Side-chain swaps in an antibody Fv against a DsrE-like protein

The target was a DsrE-like protein from Zymobacter: MAATSLLITLNHAPHGSAWAREGLEVALVAASLDQSVTLLLAGDGVFVALRGQEAGPLGQKGTLRMLEGLEMYDIGPIQVDKASLKARGLSSDHLIEGCVMCDARALLSRHANILVF

The starting Fv, with its heavy (H:) and light (L:) chains each numbered sequentially, was: VH: DVQLQESGPSLVKPSQTLSLTCSVTGDNISLRKGSWIRKFPGNRLEYMGYVTSQGRTYYNPSLKSRISITRDTSKNQYYLDLNSVTTEDTATYYCANGGGRYWGQGTLVTVSA VL: DIVLTQSPATLSVTPGNSVSLSCRASQSVDLLLHWYQQKSHESPRLLIKAASIRSSGIPSRFSGSGSGTDFTLSINSVETEDFGMYFCQQLGSSTATFGGGTKLEIK

A model of the two together, with the target as the first chain:
């Protein structure tokens, strides 16, 4: 049965393009309009949730602040594709708190309303 | 129709622990972030901290050594404990959820000294 | 630590006129800013989410604008029920800091 929430999928890394930031802003607006929102990080999008305090690309810092701020809007645990982490040599230990690992294919099949960034 | 209601003592002595309960109806707190906020005399608001839908907590650094926020999902309640209070902790205490959409009525707690 | 500075501290207005309230953040909070109204003896009422989105049930005379560090709450044609305190809150960090407030009062 398809879920009634909006699934927002981030497929792009936080630097090198504005896609991840744009997806996070859409999630913020949708949640602020009282839409139920689920955020999925897949592909290179898993890098959006990397734990790190080093001075990196400016996009990484701004995107992480936005991702952490979305928790304040009752967006549930950030869904992170397990296969995408494994393909990149990462595990849940590399991610910020508030993430849960998922099967992105299963999650996508459960939603009728999907936006991809 | 989400409603939040704070309860607890209105008077606490210095050095004691302030304990408050937030009872929630009309929503399941296991799905929500719950927050505690206080308003001092003079209309200053301070965000005290939160507990997430997954049970993780965040505490304002100014309170971190003294504050505890917990919940009981079976009773649909949030709890605030603030240890070692002083007269400067006199304030109206609120619980809130829904990202600030729903607030309790607030409860005035006076720390006598 | 993100400090929010609200100005003016007090704003006197005749009902029917329009006003703007300012909130300035010490560092960028992107769009992560809420506005609240609080009348005497009441709980805060969420007016604006994410800088510009009216909360459900909020009259269209309230609007928010801004991003980054500078934010404005506008009230077109102030009504007598609008008098009270107005607060901004940043949600760009877990400290979720509030501004010091603006008191809107009848002239």
């Amino acid at each position: 049965m398809a879920a009634t929430s909006l699934l927002i999928t981030l497929n792009h890394a936080p630097h090198g393009s504005a896609w991840a930031r744009e997806g996070l802003e859409v999630a913020l607006v949708a949640a602020s309009l009282d839409q139920s929102v689920t955020l999925l990080l897949a592909g290179d999008g898993v890098f959006v949730a990397l734990r790190g305090q080093e001075a990196g690309p400016l996009g990484q810092k701004g995107t992480l602040r936005m991702l952490e701020g979305l928790e304040m809007y009752d967006i549930g645990p950030i869904q992170v594709d397990k296969a995408s982490l494994k393909a990149r040599g990462l595990s849940s230990d590399h991610l910020i708190e508030g993430c849960v690992m998922c099967d992105a294919r299963a999650l996508l099949s459960r939603h009728a309303n999907i936006l991809v960034f | 129709d989400v409603q939040l209601q704070e309860s607890g003592p209105s008077l606490v002595k210095p050095s004691q622990t302030l304990s408050l309960t937030c009872s929630v109806t009309g929503d399941n707190i296991s799905l929500r972030k719950g927050s505690w906020i206080r308003k001092f005399p003079g209309n200053r608001l301070e965000y005290m901290g939160y507990v997430t839908s997954q049970g993780r907590t965040y505490y304002n650094p100014s309170l971190k050594s003294r504050i505890s926020i917990t919940r009981d999902t079976s009773k649909n309640q949030y709890y605030l404990d603030l240890n070692s209070v002083t007269t400067e902790d006199t304030a109206t205490y609120y619980c809130a959820n829904g990202g600030g959409r729903y607030w309790g009525q607030g409860t005035l707690v006076t720390v006598s000294a | 630590d993100i400090v929010l500075t609200q100005s003016p501290a007090t704003l006197s207005v005749t009902p029917g006129n329009s006003v703007s309230l300012s909130c300035r953040a010490s560092q960028s909070v992107d769009l992560l800013l809420h506005w609240y109204q609080q009348k005497s003896h009441e709980s805060p009422r969420l007016l604006i989410k994410a800088a510009s989105i009216r909360s459900s049930g909020i009259p269209s005379r309230f609007s928010g604008s801004g991003s980054g560090t500078d934010f404005t709450l506008s009230i077109n044609s102030v009504e007598t029920e609008d008098f009270g305190m107005y607060f901004c809150q940043q949600l760009g960090s877990s400290t979720a800091t509030f501004g010091g407030g603006t008191k809107l009062e009848i002239k």

All structures and binding changes described here were predicted by computation, and none was observed in an experiment.

The first variant, H:K33→H + L:L32→F + L:L33→K, was a far poorer predicted binder than the start. The histidine still reached target M72 and D74 (target residues carry no prefix), and the phenylalanine met L28, M66 and Y73 as the leucine had. L:L33 had only grazed Y73, and its lysine replacement found no steady partner. Hydrogen bonds vanished between H:G98 and D74, L:Q27 and R65, and L:H34 and Y73. Light position 33 usually faces the domain core, so a charge there may have distorted CDR-L1, although the swap was never isolated.

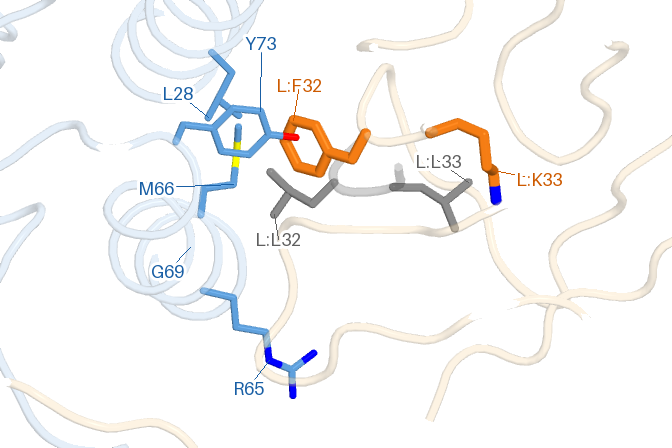
L:L32→F + L:L33→K beside target L28, R65, M66, G69 and Y73, with old side chains gray, new ones orange and target residues blue. Here and below, any dashes link polar atoms that lie close in one sampled model; the text counts only contacts that most of the models share.

L:S56→G left predicted affinity about where it was. This CDR-L2 serine had merely brushed D34, and glycine made no lasting contact. The H:G98 hydrogen bond to D74 disappeared again, apparently at little cost. The starting Fv remained the working design.

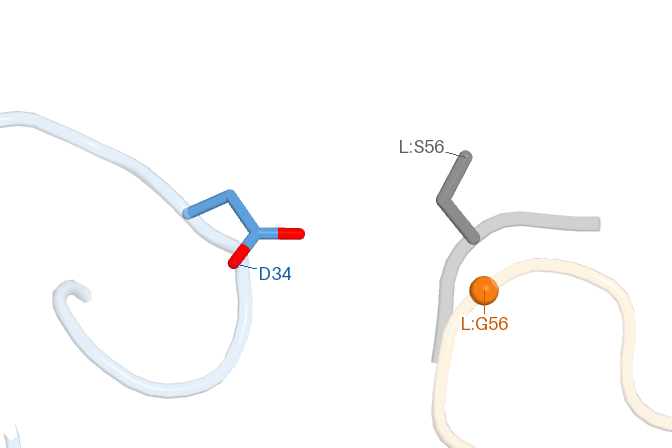
L:S56→G near target D34.

With L:G92→L, the Fv was much less likely to bind, by the model. The CDR-L3 glycine had hydrogen-bonded to R65 through its backbone. The leucine variant could not be placed on the target with confidence, so there were no new contacts to explain the drop, and it was discarded.

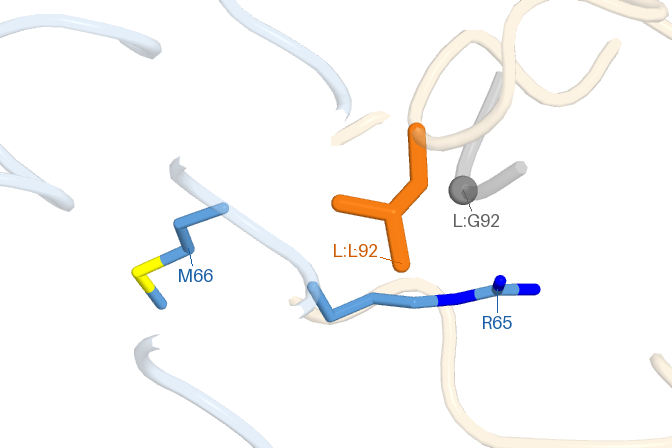
L:G92→L with target R65 and M66.

H:K33→I made little difference to the modelled interaction and was not kept. The CDR-H1 lysine had rested against M72, with a backbone hydrogen bond to D74. Isoleucine lay against both E71 and M72, but that bond was lost, as was the one from H:G98. The lysine's charge seemed dispensable despite the acidic surroundings.

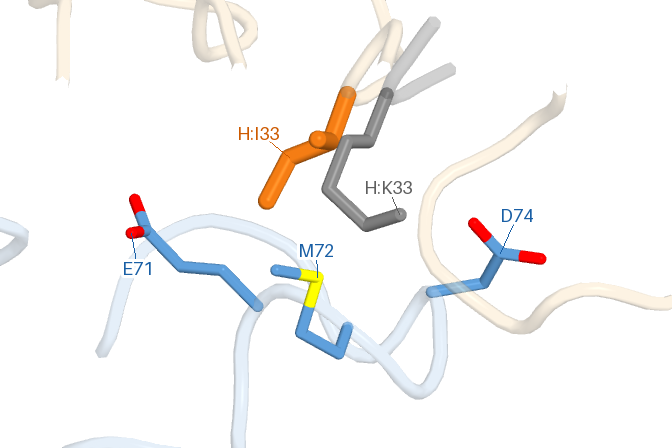
H:K33→I among target E71, M72 and D74.

H:Q54→Y was expected to enhance affinity. Where the CDR-H2 glutamine had touched only P77, tyrosine covered G76 and P77 and hydrogen-bonded to E71. Its neighbours also closed in on E71, with H:Y50 gaining a hydrogen bond and both H:Y50 and H:R56 pressing against it. A flat ring probably suited the exposed glycine and proline, while its hydroxyl could reach the acid. This became the working design.

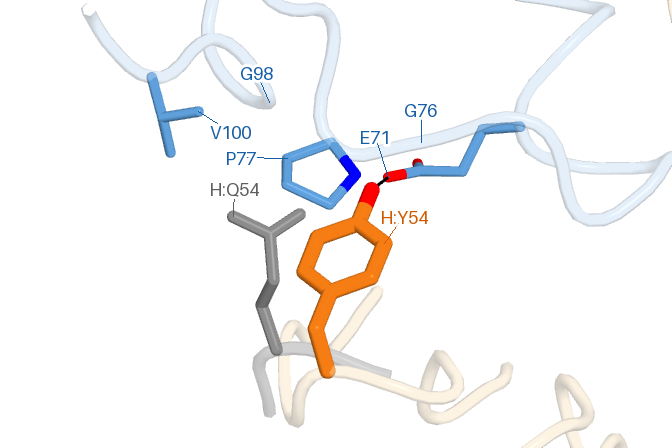
H:Q54→Y with target E71, G76, P77, G98 and V100.

H:R32→K gave neither a better nor a poorer predicted binder. Arginine and lysine alike only skimmed D74 from CDR-H1, and H:R56 lost some close contact with E71 without evident penalty. The arginine stayed.

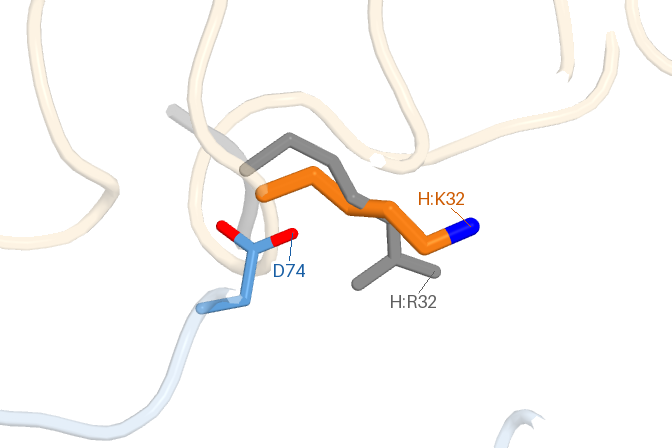
H:R32→K next to target D74.

At the same position, H:R32→Y also left expected affinity essentially unchanged and was set aside. Tyrosine made the same marginal contact with D74. Since removing the positive charge cost nothing obvious, mere proximity to the aspartate seemed to contribute little.

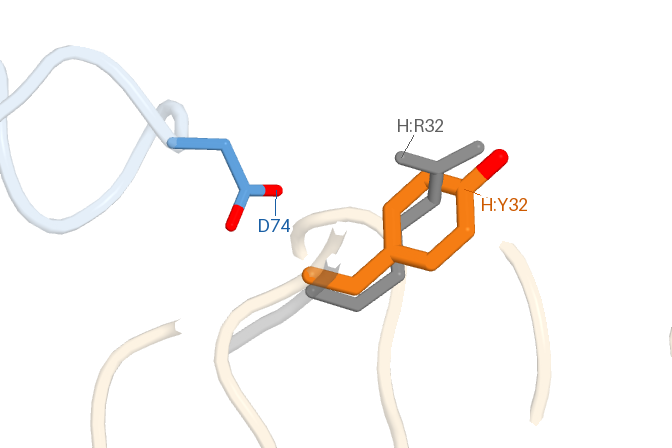
H:R32→Y next to target D74.

The modelled interaction got weaker with H:R56→Y. This CDR-H2 arginine had formed salt bridges to E71 and E97 and also lain against G98, whereas tyrosine only leaned on E97. H:Y50 and H:T52 lost their hold on E71 too, and new contacts from H:Y54 to G98 and L:D30 to R21 did not compensate. A long cation between the acids probably helped organize the whole loop, and the working design retained it.

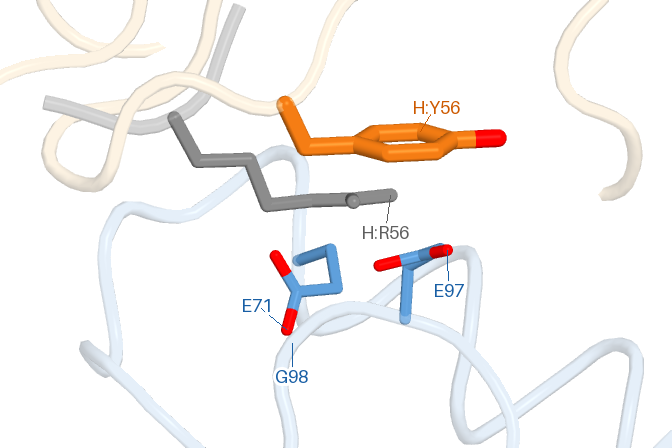
H:R56→Y facing target E71, E97 and G98.

H:K33→L + L:L32→F + L:S94→R produced a better predicted binder. H:L33 preserved the lysine's contact with M72 and its backbone bond to D74. L:L32 had touched L28, R65 and M66, while the phenylalanine gave up R65 and extended to G69, L70 and Y73. In CDR-L3, where serine had no steady partner, L:R94 ran along E68 and formed a salt bridge to E71. Contacts lapsed between H:Y47 and M72, H:R56 and E71, and L:L31 and L28, though the H:R56 salt bridges survived.

Both the broader hydrophobic coverage and the new charge pair were plausible contributors, but their effects could not be separated. L:L32→F had also been in the first variant, so it was evidently tolerable in different company. All three swaps were carried forward.

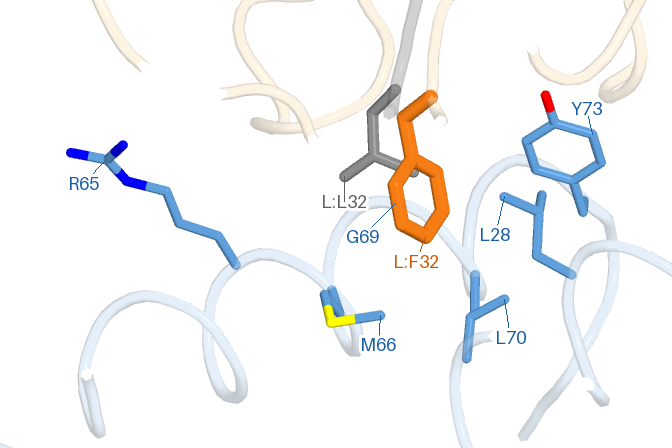
L:L32→F with target L28, R65, M66, G69, L70 and Y73.

After H:T52→H, the Fv was about as likely to bind as before, by the model. The CDR-H2 threonine had contacted E71, and histidine added a hydrogen bond to that residue's backbone and reached D74. H:Y47 regained M72 and L:R94 paired with E68, while H:R56 lost G98. The extra contacts did not explain the flat result, and threonine was kept.

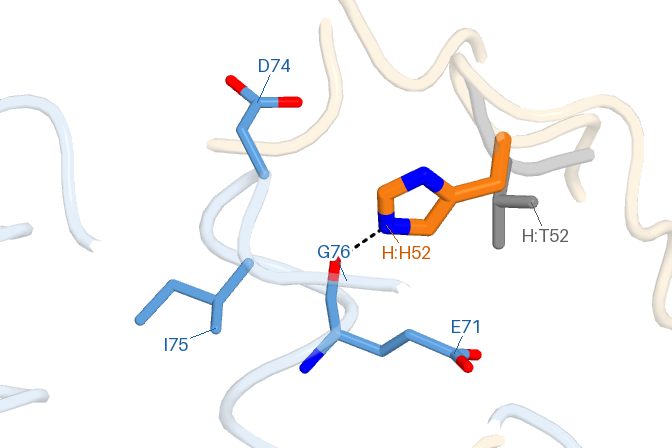
H:T52→H beside target E71, D74, I75 and G76.

L:D30→E had no appreciable effect on predicted affinity and was not adopted. Either acid at this CDR-L1 position formed a salt bridge to R21 while sitting close to the negative charge of E25. The longer glutamate reached M66, but presumably left that mix of attraction and repulsion intact.

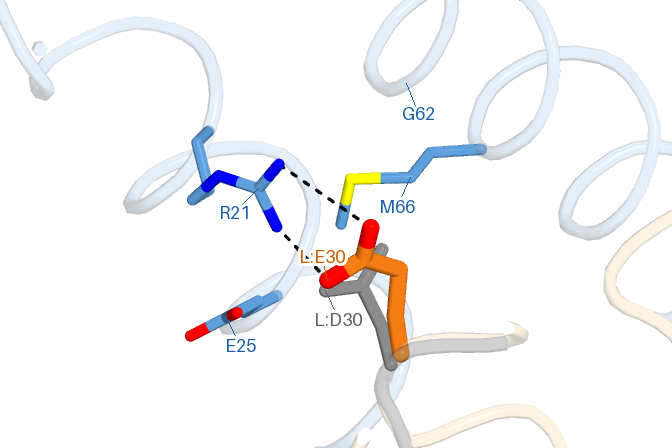
L:D30→E with target R21, E25, G62 and M66.

L:G92→L, tried again on the current working design, made the modelled interaction stronger. The glycine by now made only glancing contact with R65, and leucine settled against R65 and M66. H:Y47 recovered M72, and L:D30 came up against E25. This swap had been strongly disfavored in the starting Fv, where the glycine backbone was hydrogen-bonded to R65. The intervening swaps, perhaps the nearby L:F32 or L:R94, may have shifted the fit enough to admit a hydrophobic side chain. The leucine joined the working design.

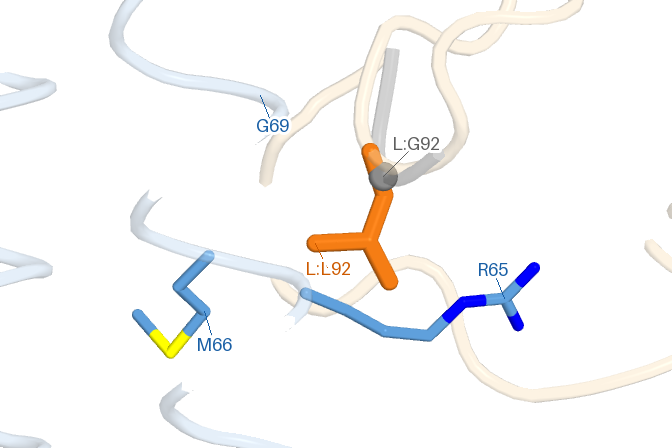
L:G92→L with target R65, M66 and G69.

Expected affinity held steady with L:L91→N. Like the leucine, asparagine in CDR-L3 sat against M72 and Y73, and it added a hydrogen bond to Y73. L:D30 gained M66 and L:R94 bonded to the E97 backbone, but the main-chain hydrogen bond between H:G99 and M72 was lost. The gains and losses may have cancelled, and leucine remained.

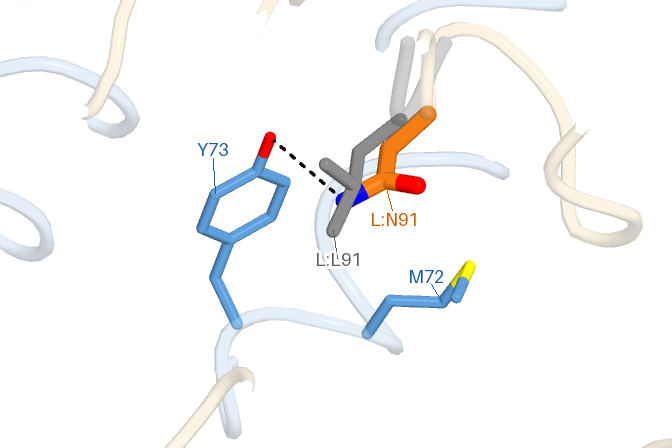
L:L91→N against target M72 and Y73.

H:L33→P + L:F32→Y + L:I53→R was expected to reduce affinity. Proline touched E71 and M72 but lost the backbone bond to D74, consistent with its lack of an amide hydrogen. Tyrosine kept the phenylalanine's contacts and added a hydrogen bond to the M66 backbone. In CDR-L2, arginine left the hydrophobic V29 and L33 of the target for S32. H:Y54 slid from G76 and P77 to G98, H:R56 lost its salt bridge to E71, and L:L31 regained L28.

Isoleucine at heavy position 33 had shed the same D74 bond without a predicted penalty, so the disturbed CDR-H2 or the uncovered hydrophobic patch looked like more probable causes. No single swap could be blamed, and none was kept.

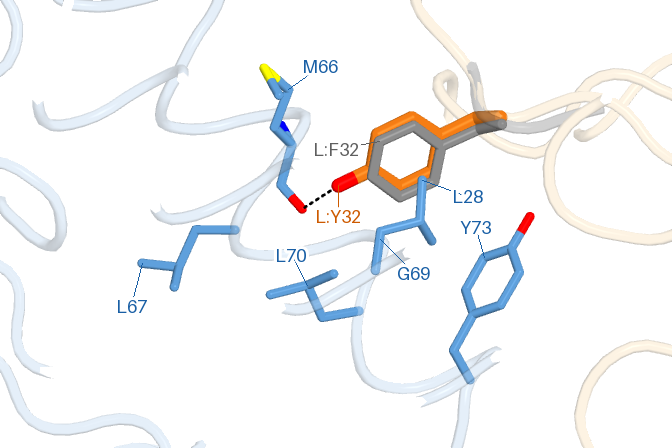
L:F32→Y among target L28, M66, L67, G69, L70 and Y73.

L:D30→E, now with L:L92 present, again gave a comparable predicted binder. Glutamate traded direct contact with E25 for M66, yet kept the R21 salt bridge and stayed near the charge of E25. H:Y47 lost M72, and the working design kept its aspartate.

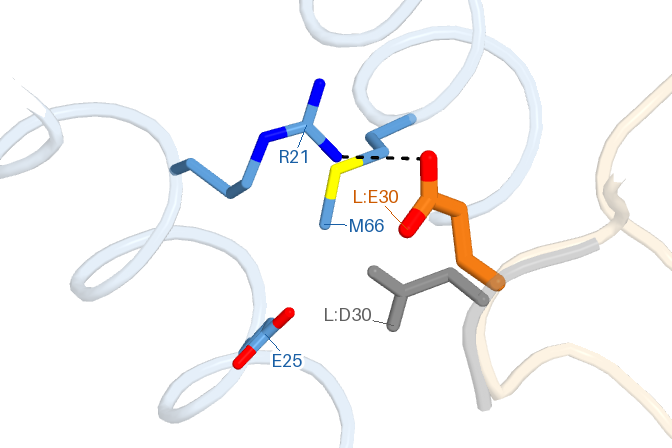
L:D30→E near target R21, E25 and M66.

L:H34→S left the modelled interaction about as strong and was not carried forward. The CDR-L1 histidine had nestled against Y73 and hydrogen-bonded to it, whereas serine scarcely reached it. That bond was apparently expendable, perhaps because L:F32 and L:L91 still covered the tyrosine.

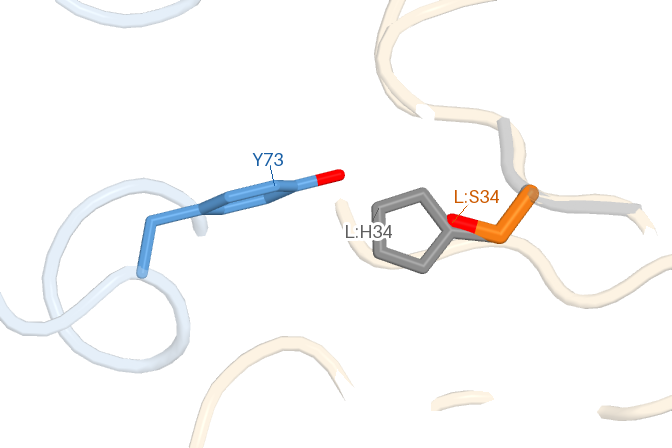
L:H34→S beside target Y73.

L:D30→G made the Fv no more or less likely to bind, by the model, and was passed over. Glycine had no steady contact, so the salt bridge to R21 went away along with the unfavorable approach to E25. Together with the glutamate variants, this suggested that an acid here paid about as much as it gained.

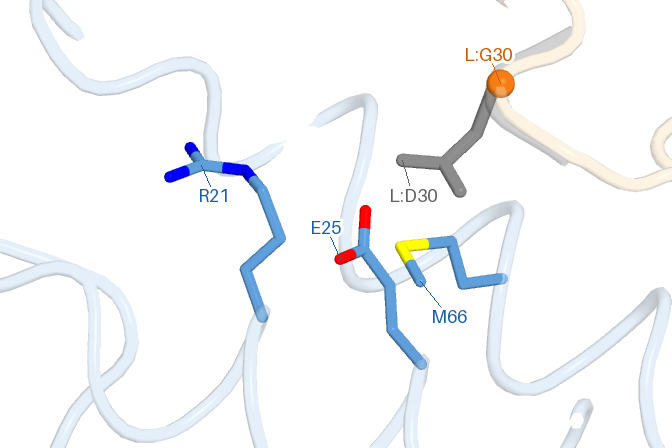
L:D30→G near target R21, E25 and M66.

The best design overall carried H:K33→L + H:Q54→Y + L:L32→F + L:G92→L + L:S94→R. It was a far better predicted binder than the start, with a confidently modelled interface.

Its sequence was: VH: DVQLQESGPSLVKPSQTLSLTCSVTGDNISLRLGSWIRKFPGNRLEYMGYVTSYGRTYYNPSLKSRISITRDTSKNQYYLDLNSVTTEDTATYYCANGGGRYWGQGTLVTVSA VL: DIVLTQSPATLSVTPGNSVSLSCRASQSVDLFLHWYQQKSHESPRLLIKAASIRSSGIPSRFSGSGSGTDFTLSINSVETEDFGMYFCQQLLSRTATFGGGTKLEIK

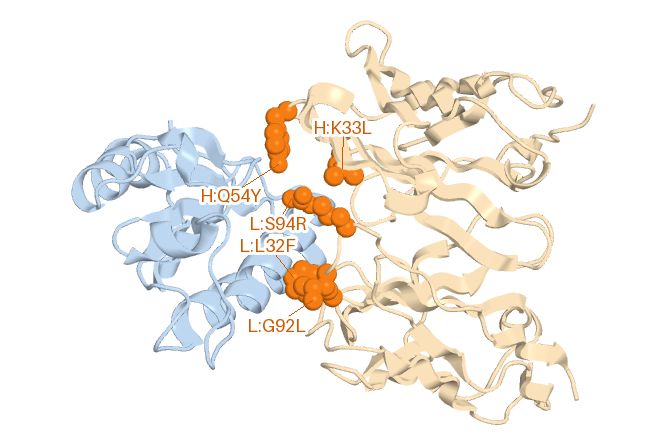
The whole final complex, with the target pale blue, the binder pale orange and side chains that differ from the start as orange spheres.

Against this target, the predictions favored cations and hydrogen-bond donors around E71 and E97. H:R56 bridged those acids, H:Y50 and L:R94 converged on E71, and H:Y54 joined them while laying its ring over G76 and P77. Elsewhere they favored hydrophobic side chains: L:F32 among L28, M66, L70 and Y73, H:L33 and L:L91 on M72, and L:I53 on target V29 and L33. L:L92 extended that cover over R65 and M66, but helped only once the other swaps were in place. Single swaps supported H:Y54, H:R56 and L:L92, whereas H:L33, L:F32 and L:R94 earned their place as a group.

The model was largely indifferent to the swaps tried at heavy positions 32 and 52 and light positions 30, 34, 56 and 91, even when they added hydrogen bonds. It argued against trading the charge of H:R56 for a ring and, less certainly because they came in combinations, against lysine at light 33, proline at heavy 33 and arginine at light 53.